Designing a minibinder against an OsmC-like protein

How can a small protein grip a surface that is both charged and greasy? The site on this target, an OsmC-like protein from Bacteroidales, is mostly helical and rich in lysines, with a phenylalanine, a histidine and a few aliphatic residues among them. Lysine has a positive tip on a long hydrocarbon stem, so a binder can meet it with either an acid or a nonpolar side chain.

Target sequence: MSVTTVKFQGKARNEATHHATHEILHTDAGKASGGLGEYGTPVSLLATSLAACAMTTMEIAAEKAGIDFTGCRAEVGEYELDMENLRVKRLQIEFHLKAEFDEKFRKKLEHFAHKGCIVGNTLDTEKDFTFIYE

The starting binder has 67 residues and faces the site with two helices. Its sequence: GIDQVETRDDAYDLLMSMLNTIDDVADALGASGEDGDRAVDRAYDAAFDILFQAMRRVAPIERARNQ

Backbone model:
């Protein structure tokens, strides 16, 4: 049985259904590429999955340290494309974390984000992470 | 079989413990400044590489289904 069905909806739109959870999401091609531009693109979904994976990984580390991760967020920046090779060249993610995290814990979080994230370890694109403690 | 979520959780517990131990050793040795920070960074990297390399050899693909 498949994990997800991705079904073409016309006009470069796809609908994905996650069978175990029944969650539905959509992707569009951007308007510059002839798409409807009402949903995010497949590349923006890729970047989002990287941010979510890194955020989850850091939250797990925080939980194990007994530190509250509530209020942290990630901002996915503009990605760089290599259109000559049809690849994402660089993904940029800005993590907004808490000023109260001490220096040793900050170092641990950053290592978990860089090395403990399955999506991050899978992607061969440049991953530019910025960590802001505010 | 082994619950893959629990196995990954146990690996992360061990990782955190290893990093805390690295901190304690660095403090005891008086490792400080840029050279000390780089040594701790390299030790952290090694801990991740060793543990996840071992974990990948014993953990089946199914851990992705639960996350």
């Amino acid at each position: 049985m498949s994990v997800t069905t991705v079904k073409f909806q016309g006009k470069a739109r796809n609908e994905a259904t996650h069978h175990a959870t029944h969650e539905i999401l959509h992707t569009d091609a951007g308007k510059a590429s002839g798409g409807l531009g009402e949903y995010g693109t497949p590349v923006s979904l890729l970047a989002t999955s990287l941010a979510a994976c890194a955020m989850t990984t850091m939250e797990i580390a925080a939980e194990k340290a007994g530190i509250d991760f509530t209020g942290c967020r990630a901002e996915v920046g503009e990605y760089e494309l290599d259109m000559e090779n049809l690849r994402v060249k660089r993904l940029q993610i800005e993590f907004h974390l808490k000023a109260e995290f001490d220096e040793k814990f900050r170092k641990k979080l950053e290592h978990f984000a860089h090395k403990g994230c399955i999506v991050g370890n899978t992607l061969d694109t440049e991953k530019d992470f910025t960590f802001i403690y505010e | 079989g082994i619950d893959q979520v629990e196995t990954r959780d146990d690996a992360y517990d061990l990782l955190m413990s290893m990093l805390n131990t690295i901190d304690d050793v660095a403090d005891a040795l008086g490792a400080s400044g840029e050279d000390g920070d780089r040594a701790v960074d390299r030790a952290y990297d090694a801990a991740f590489d060793i543990l996840f390399q071992a974990m990948r050899r014993v953990a089946p693909i199914e851990r992705a289904r639960n996350q």

All structures and effects here come from computer prediction, and none has been confirmed by experiment. Each candidate carries one or more swaps in the binder and is compared with the parent, the best design up to that point.

Does M16I, in the binder's first helix, increase binding, decrease it or leave it unchanged?

Result: Predicted binding is about unchanged, and the parent stays. Met16 lies against the target's Ala61, Lys108 and Phe112. The shorter, branched isoleucine keeps Ala61 and Phe112 but lets go of Lys108, while the binder's Tyr12 picks up the target's Thr57. Preserving most of the nonpolar contact seems to be enough.

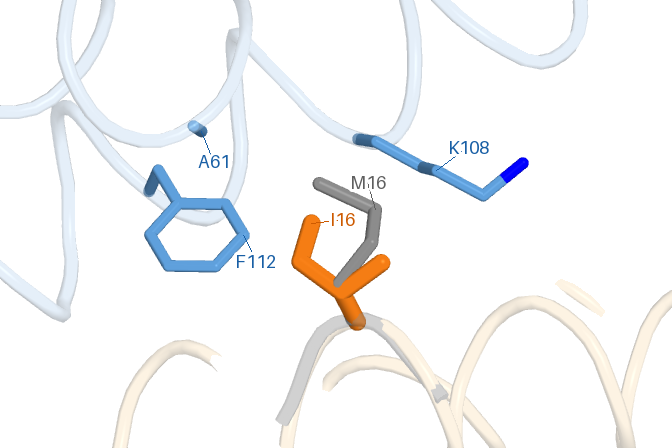
M16I beside the target's Ala61, Lys108 and Phe112, with the old side chain gray, the new one orange and target residues blue. In every panel, a dashed line is a polar contact in that particular model; the text follows the consensus of the predictions, so the two can differ.

How would L19Q, a turn further along that helix, change the interaction with the target?

Result: It is predicted to weaken it greatly, so the swap is dropped. Leu19 rests against the target's Lys108, and with glutamine the model finds no convincing way to dock the binder. A polar amide is probably a poor substitute for hydrocarbon beside the lysine's stem.

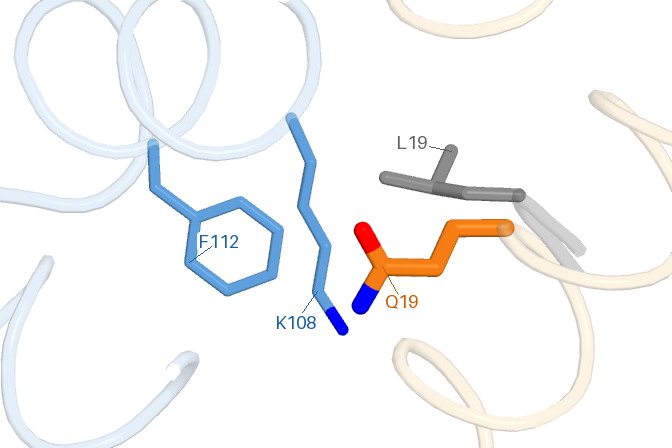
L19Q with the target's Lys108 and Phe112.

What does Y12D, also in the first helix, do to recognition of the target?

Result: Modelled recognition looks essentially the same, and the parent is retained. Tyr12 touches the target's Ile60, Lys64 and Phe112 and hydrogen bonds to the backbone of Gly116. Aspartate keeps only the contact with Lys64, and the binder's Asp9 loses a backbone hydrogen bond with that lysine. However, the binder's Arg8 takes over the bond to Gly116, which may help offset the missing ring.

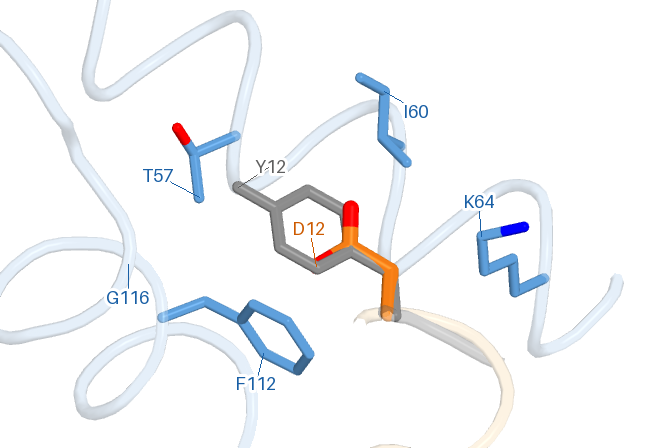
Y12D with the target's Thr57, Ile60, Lys64, Phe112 and Gly116.

What is the binding consequence of F48L, in the second helix?

Result: Predicted binding is reduced, and Phe48 stays. Its ring spreads across the target's His111, Phe112, Lys115 and Gly116, whereas the leucine candidate yields no reliable complex. Leucine is nonpolar too, so the position appears to need the size or flat face of an aromatic ring.

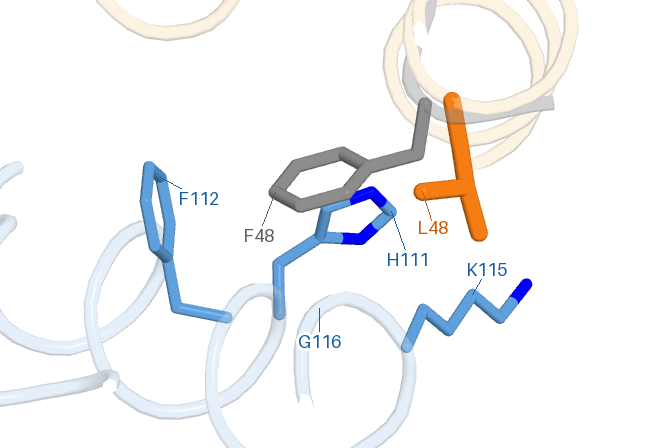
F48L with the target's His111, Phe112, Lys115 and Gly116.

Is binding higher, lower or the same with L19M, in the first helix?

Result: Predicted binding is higher, and this candidate becomes the parent. Leucine touches the target's Lys108, while methionine keeps that contact and also reaches Phe112. The binder's Asp9 gives up its backbone hydrogen bond with Lys64, apparently at little cost. Methionine is long and flexible like glutamine but nonpolar, which suggests that reach pays here when the side chain is also greasy.

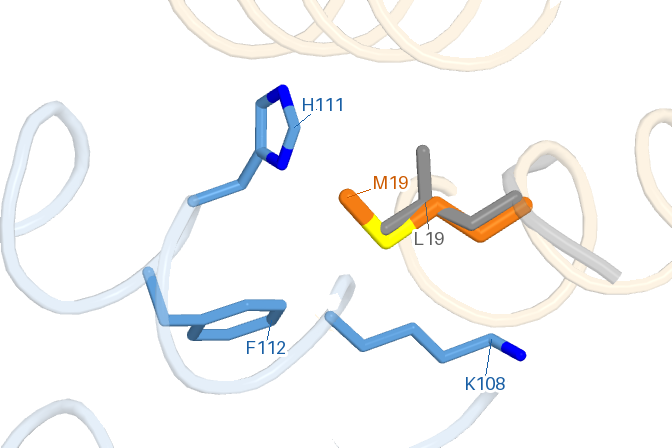
L19M with the target's Lys108, His111 and Phe112.

How would I2V, in the loop at the start of the binder, alter the interaction?

Result: It is expected to weaken it, and the swap is set aside. Neither isoleucine nor valine makes lasting contact with the target. Elsewhere the binder even gains contacts: Arg8 meets the target's Ile118, Tyr12 hydrogen bonds to the Gly116 backbone, and Asp49 pairs with Lys115. These changes do not explain the decline.

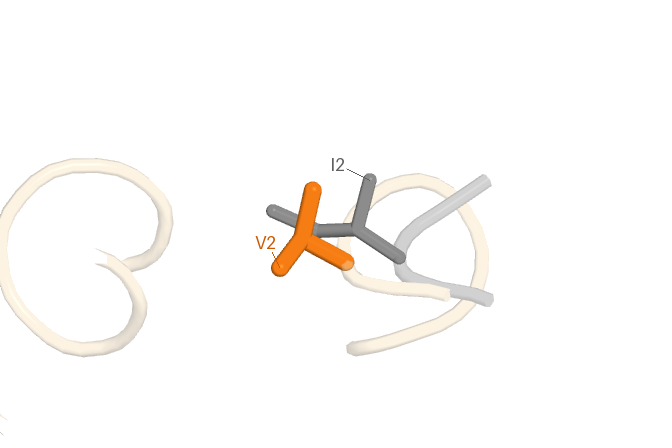
I2V, with no target residue near enough to draw.

How well does the binder recognise the target with L15K in its first helix?

Result: Predicted recognition suffers badly, so Leu15 remains. The leucine sits against the target's Phe112, and with lysine the model cannot settle on a bound arrangement. Burying a charge against an aromatic patch is likely costly, and the target's own lysines may repel the newcomer as well.

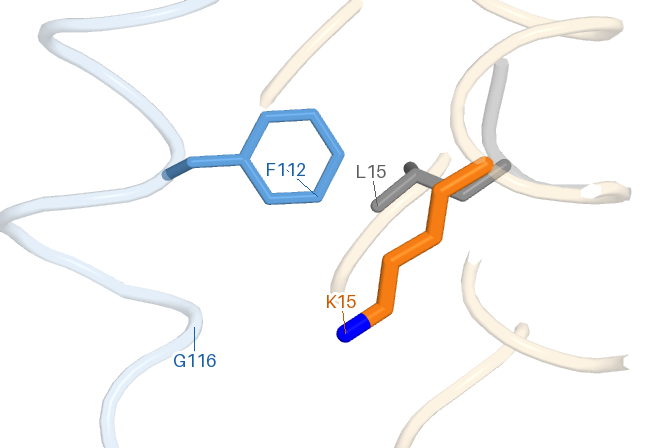
L15K with the target's Phe112 and Gly116.

What follows for binding when T21E, in the first helix, is combined with L51F, in the second?

Result: Predicted binding is enhanced, and both swaps pass into the new parent. Neither position touches the target consistently, before or after, so the contacts offer no explanation. Glutamate might favor the helix or suit a positive target, and phenylalanine might fill out the binder's core, but the gain cannot be assigned to either alone.

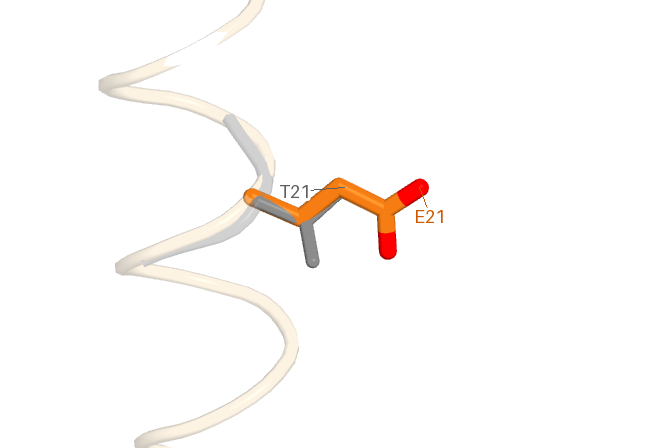
T21E, with no target residue close enough to show.

Does A26T, in the first helix, raise binding, lower it or leave it alone?

Result: Predicted binding stays about level, and the swap is not kept. Ala26 has no regular partner on the target, while threonine's hydroxyl hydrogen bonds to Lys104. The binder's Asn20 also gains a hydrogen bond to the target's Lys108. Such bonds may add little where water can serve the lysines just as well.

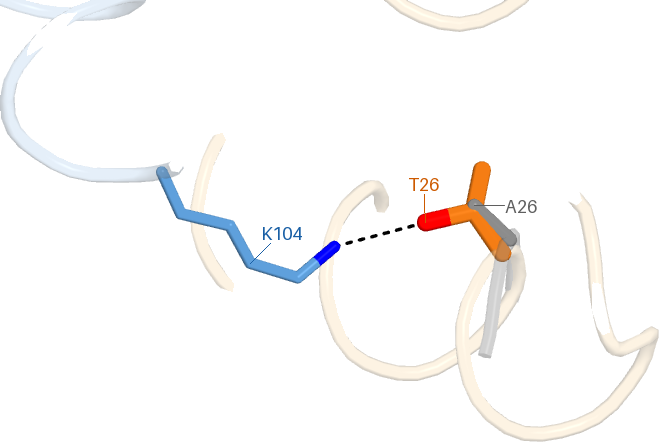
A26T with the target's Lys104.

How would P60A, toward the end of the second helix, affect the interaction?

Result: It is predicted to strengthen it, and Ala60 joins the parent. Neither residue at this binder position holds a contact with the target, so any benefit is presumably indirect. Proline lacks the backbone NH that a helix uses for hydrogen bonding, and alanine may therefore steady the helix.

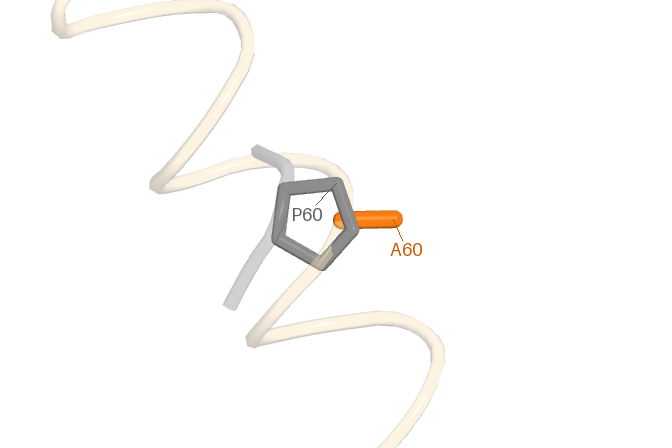
P60A, with no target residue within drawing range.

What happens to recognition when M16W and M19V are made together in the first helix?

Result: Modelled recognition falls sharply, and both methionines stay. In the parent, Met16 touches the target's Ala61, Lys64, Lys108 and Phe112, and Met19 shares Lys108 and Phe112. The candidate has no trustworthy docked structure. Tryptophan may be too bulky, valine too short, or both; the paired swaps cannot tell us which.

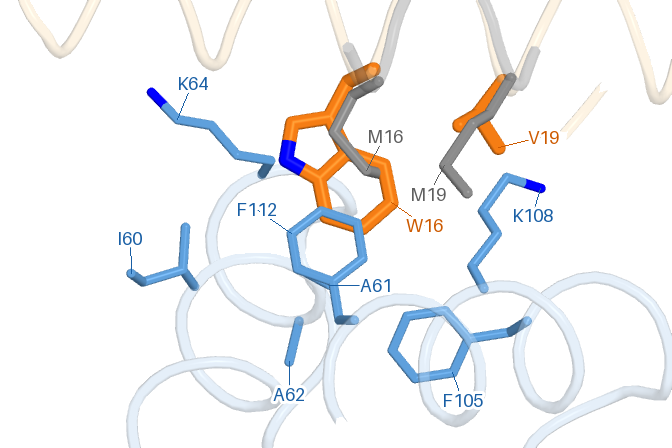
M16W and M19V laid onto the earlier design's pose, with the target's Ile60, Ala61, Ala62, Lys64, Phe105, Lys108 and Phe112.

What does S17A, in the first helix, mean for binding?

Result: Predicted binding is essentially unaltered, and the parent stands. Neither serine nor alanine engages the target in a sustained way. Although it neighbors the binder's Met16, this position seems indifferent to losing its hydroxyl.

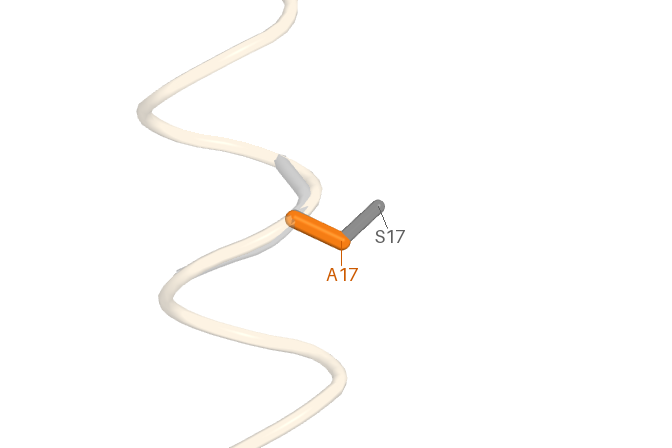
S17A, with no target residue near enough to appear.

Does F48I, in the second helix, increase binding, decrease it or make no difference?

Result: Predicted binding decreases greatly, and the swap is discarded. In this parent, Phe48 covers the target's His111, Phe112 and Lys115, but isoleucine reaches only Lys115. The binder's Asp45 also loses its salt bridge to that lysine. New contacts from the binder's Tyr12 to Lys64 and the Gly116 backbone, and from Met19 to His111, do not compensate. As with leucine, a smaller aliphatic side chain seems unable to replace the ring.

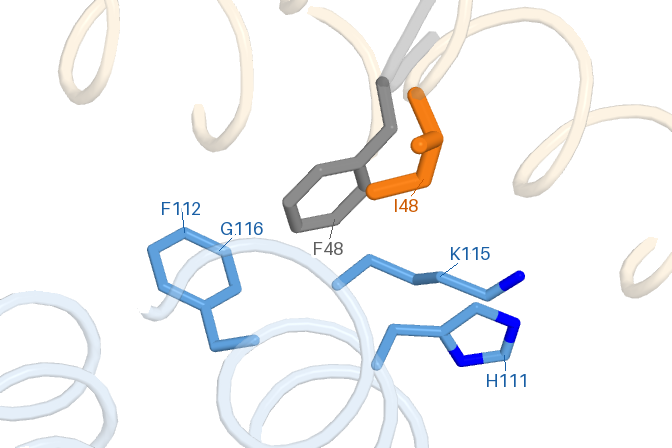
F48I with the target's His111, Phe112, Lys115 and Gly116.

How would D23E, in the first helix, change the interaction?

Result: It is expected to weaken it, so Asp23 is retained. Aspartate lies against the target's Lys104 and forms a salt bridge with Lys108. Glutamate still touches Lys104 but loses the bridge, and a hydrogen bond from the binder's Asn20 to Lys108 does not make up for it. The charge is identical, so the extra methylene probably puts it in the wrong place.

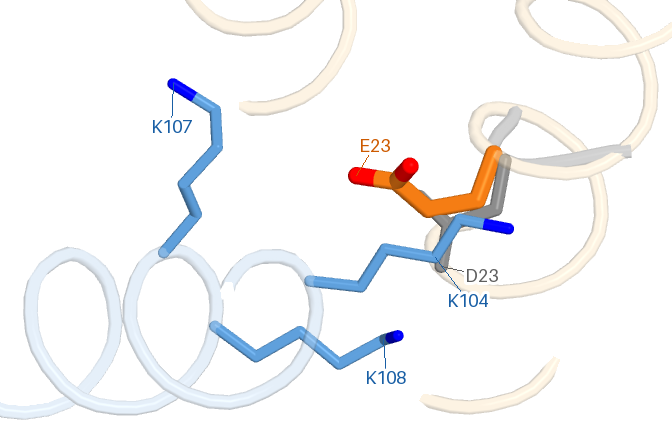
D23E with the target's Lys104, Lys107 and Lys108.

How does recognition respond to D9L, early in the first helix?

Result: Predicted recognition suffers heavily, and the parent is unchanged. Asp9 forms a salt bridge with the target's Lys64, whereas leucine only grazes that residue. This position appears to face the lysine's charged tip, where hydrocarbon has little to offer.

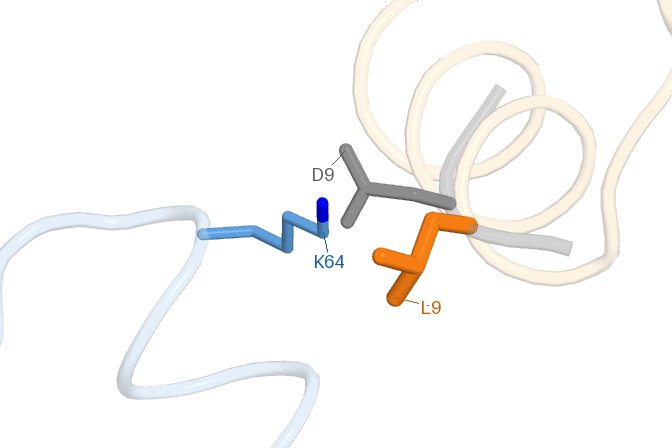
D9L with the target's Lys64.

What is the consequence for binding of D37W together with Y44D, both in the second helix?

Result: Predicted binding is reduced, and neither swap is adopted. Asp37 hardly reaches the target's Lys107, while tryptophan lies against both Glu103 and Lys107. Tyr44 touches the target's Lys107, Lys108 and His111 and hydrogen bonds to Lys108. Aspartate there keeps His111 and forms a salt bridge with Lys107, but abandons Lys108. Meanwhile the binder's Asp41 loses its own bridge to Lys107, and Met19 gains contact with His111. Giving up the ring for a bridge that merely replaces another may be the cost, though the swaps are not tested separately.

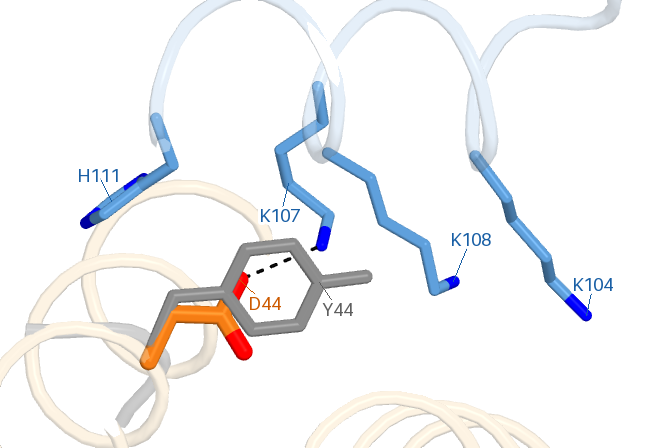
Y44D with the target's Lys104, Lys107, Lys108 and His111.

The best design overall carries L19M, T21E, L51F and P60A. It is predicted to bind far better than the starting binder, and its interface is modelled with confidence.

Final sequence: GIDQVETRDDAYDLLMSMMNEIDDVADALGASGEDGDRAVDRAYDAAFDIFFQAMRRVAAIERARNQ

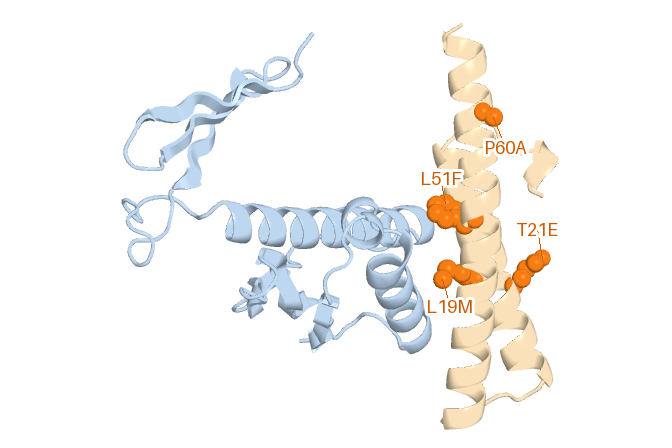
The whole final complex, with the target pale blue, the binder pale orange and side chains that differ from the start as orange spheres.

So what does this target want from a binder? The predictions favor a nonpolar center around the target's Phe112, supplied by the binder's Leu15, Met16, Met19 and Phe48. Position 15 does better with leucine than with a positive charge, 16 accepts methionine or isoleucine, 19 prefers a long, flexible, nonpolar side chain, and 48 appears to need its aromatic ring. Tyr12 also touches this patch but is replaceable. Alongside, the binder's Val40 and Tyr44 lie against the target's Lys107, with the tyrosine extending to Lys108 and His111.

Around that center, the models favor acids placed to meet the target's lysines: Asp9 and Asp13 for Lys64, Asp23 for Lys108, Asp27 for Lys104, Asp41 for Lys107 and Asp45 for Lys115. Of these, positions 9 and 23 are tested directly, and they point to the importance of charge and length respectively. Away from the interface, the predictions favor Ile2, Ala60 and the pairing of Glu21 with Phe51. They argue against lysine at 15, glutamine at 19, an aliphatic replacement for Phe48, the combinations of Trp16 with Val19 and Trp37 with Asp44, and the assumption that extra contacts always make a better design.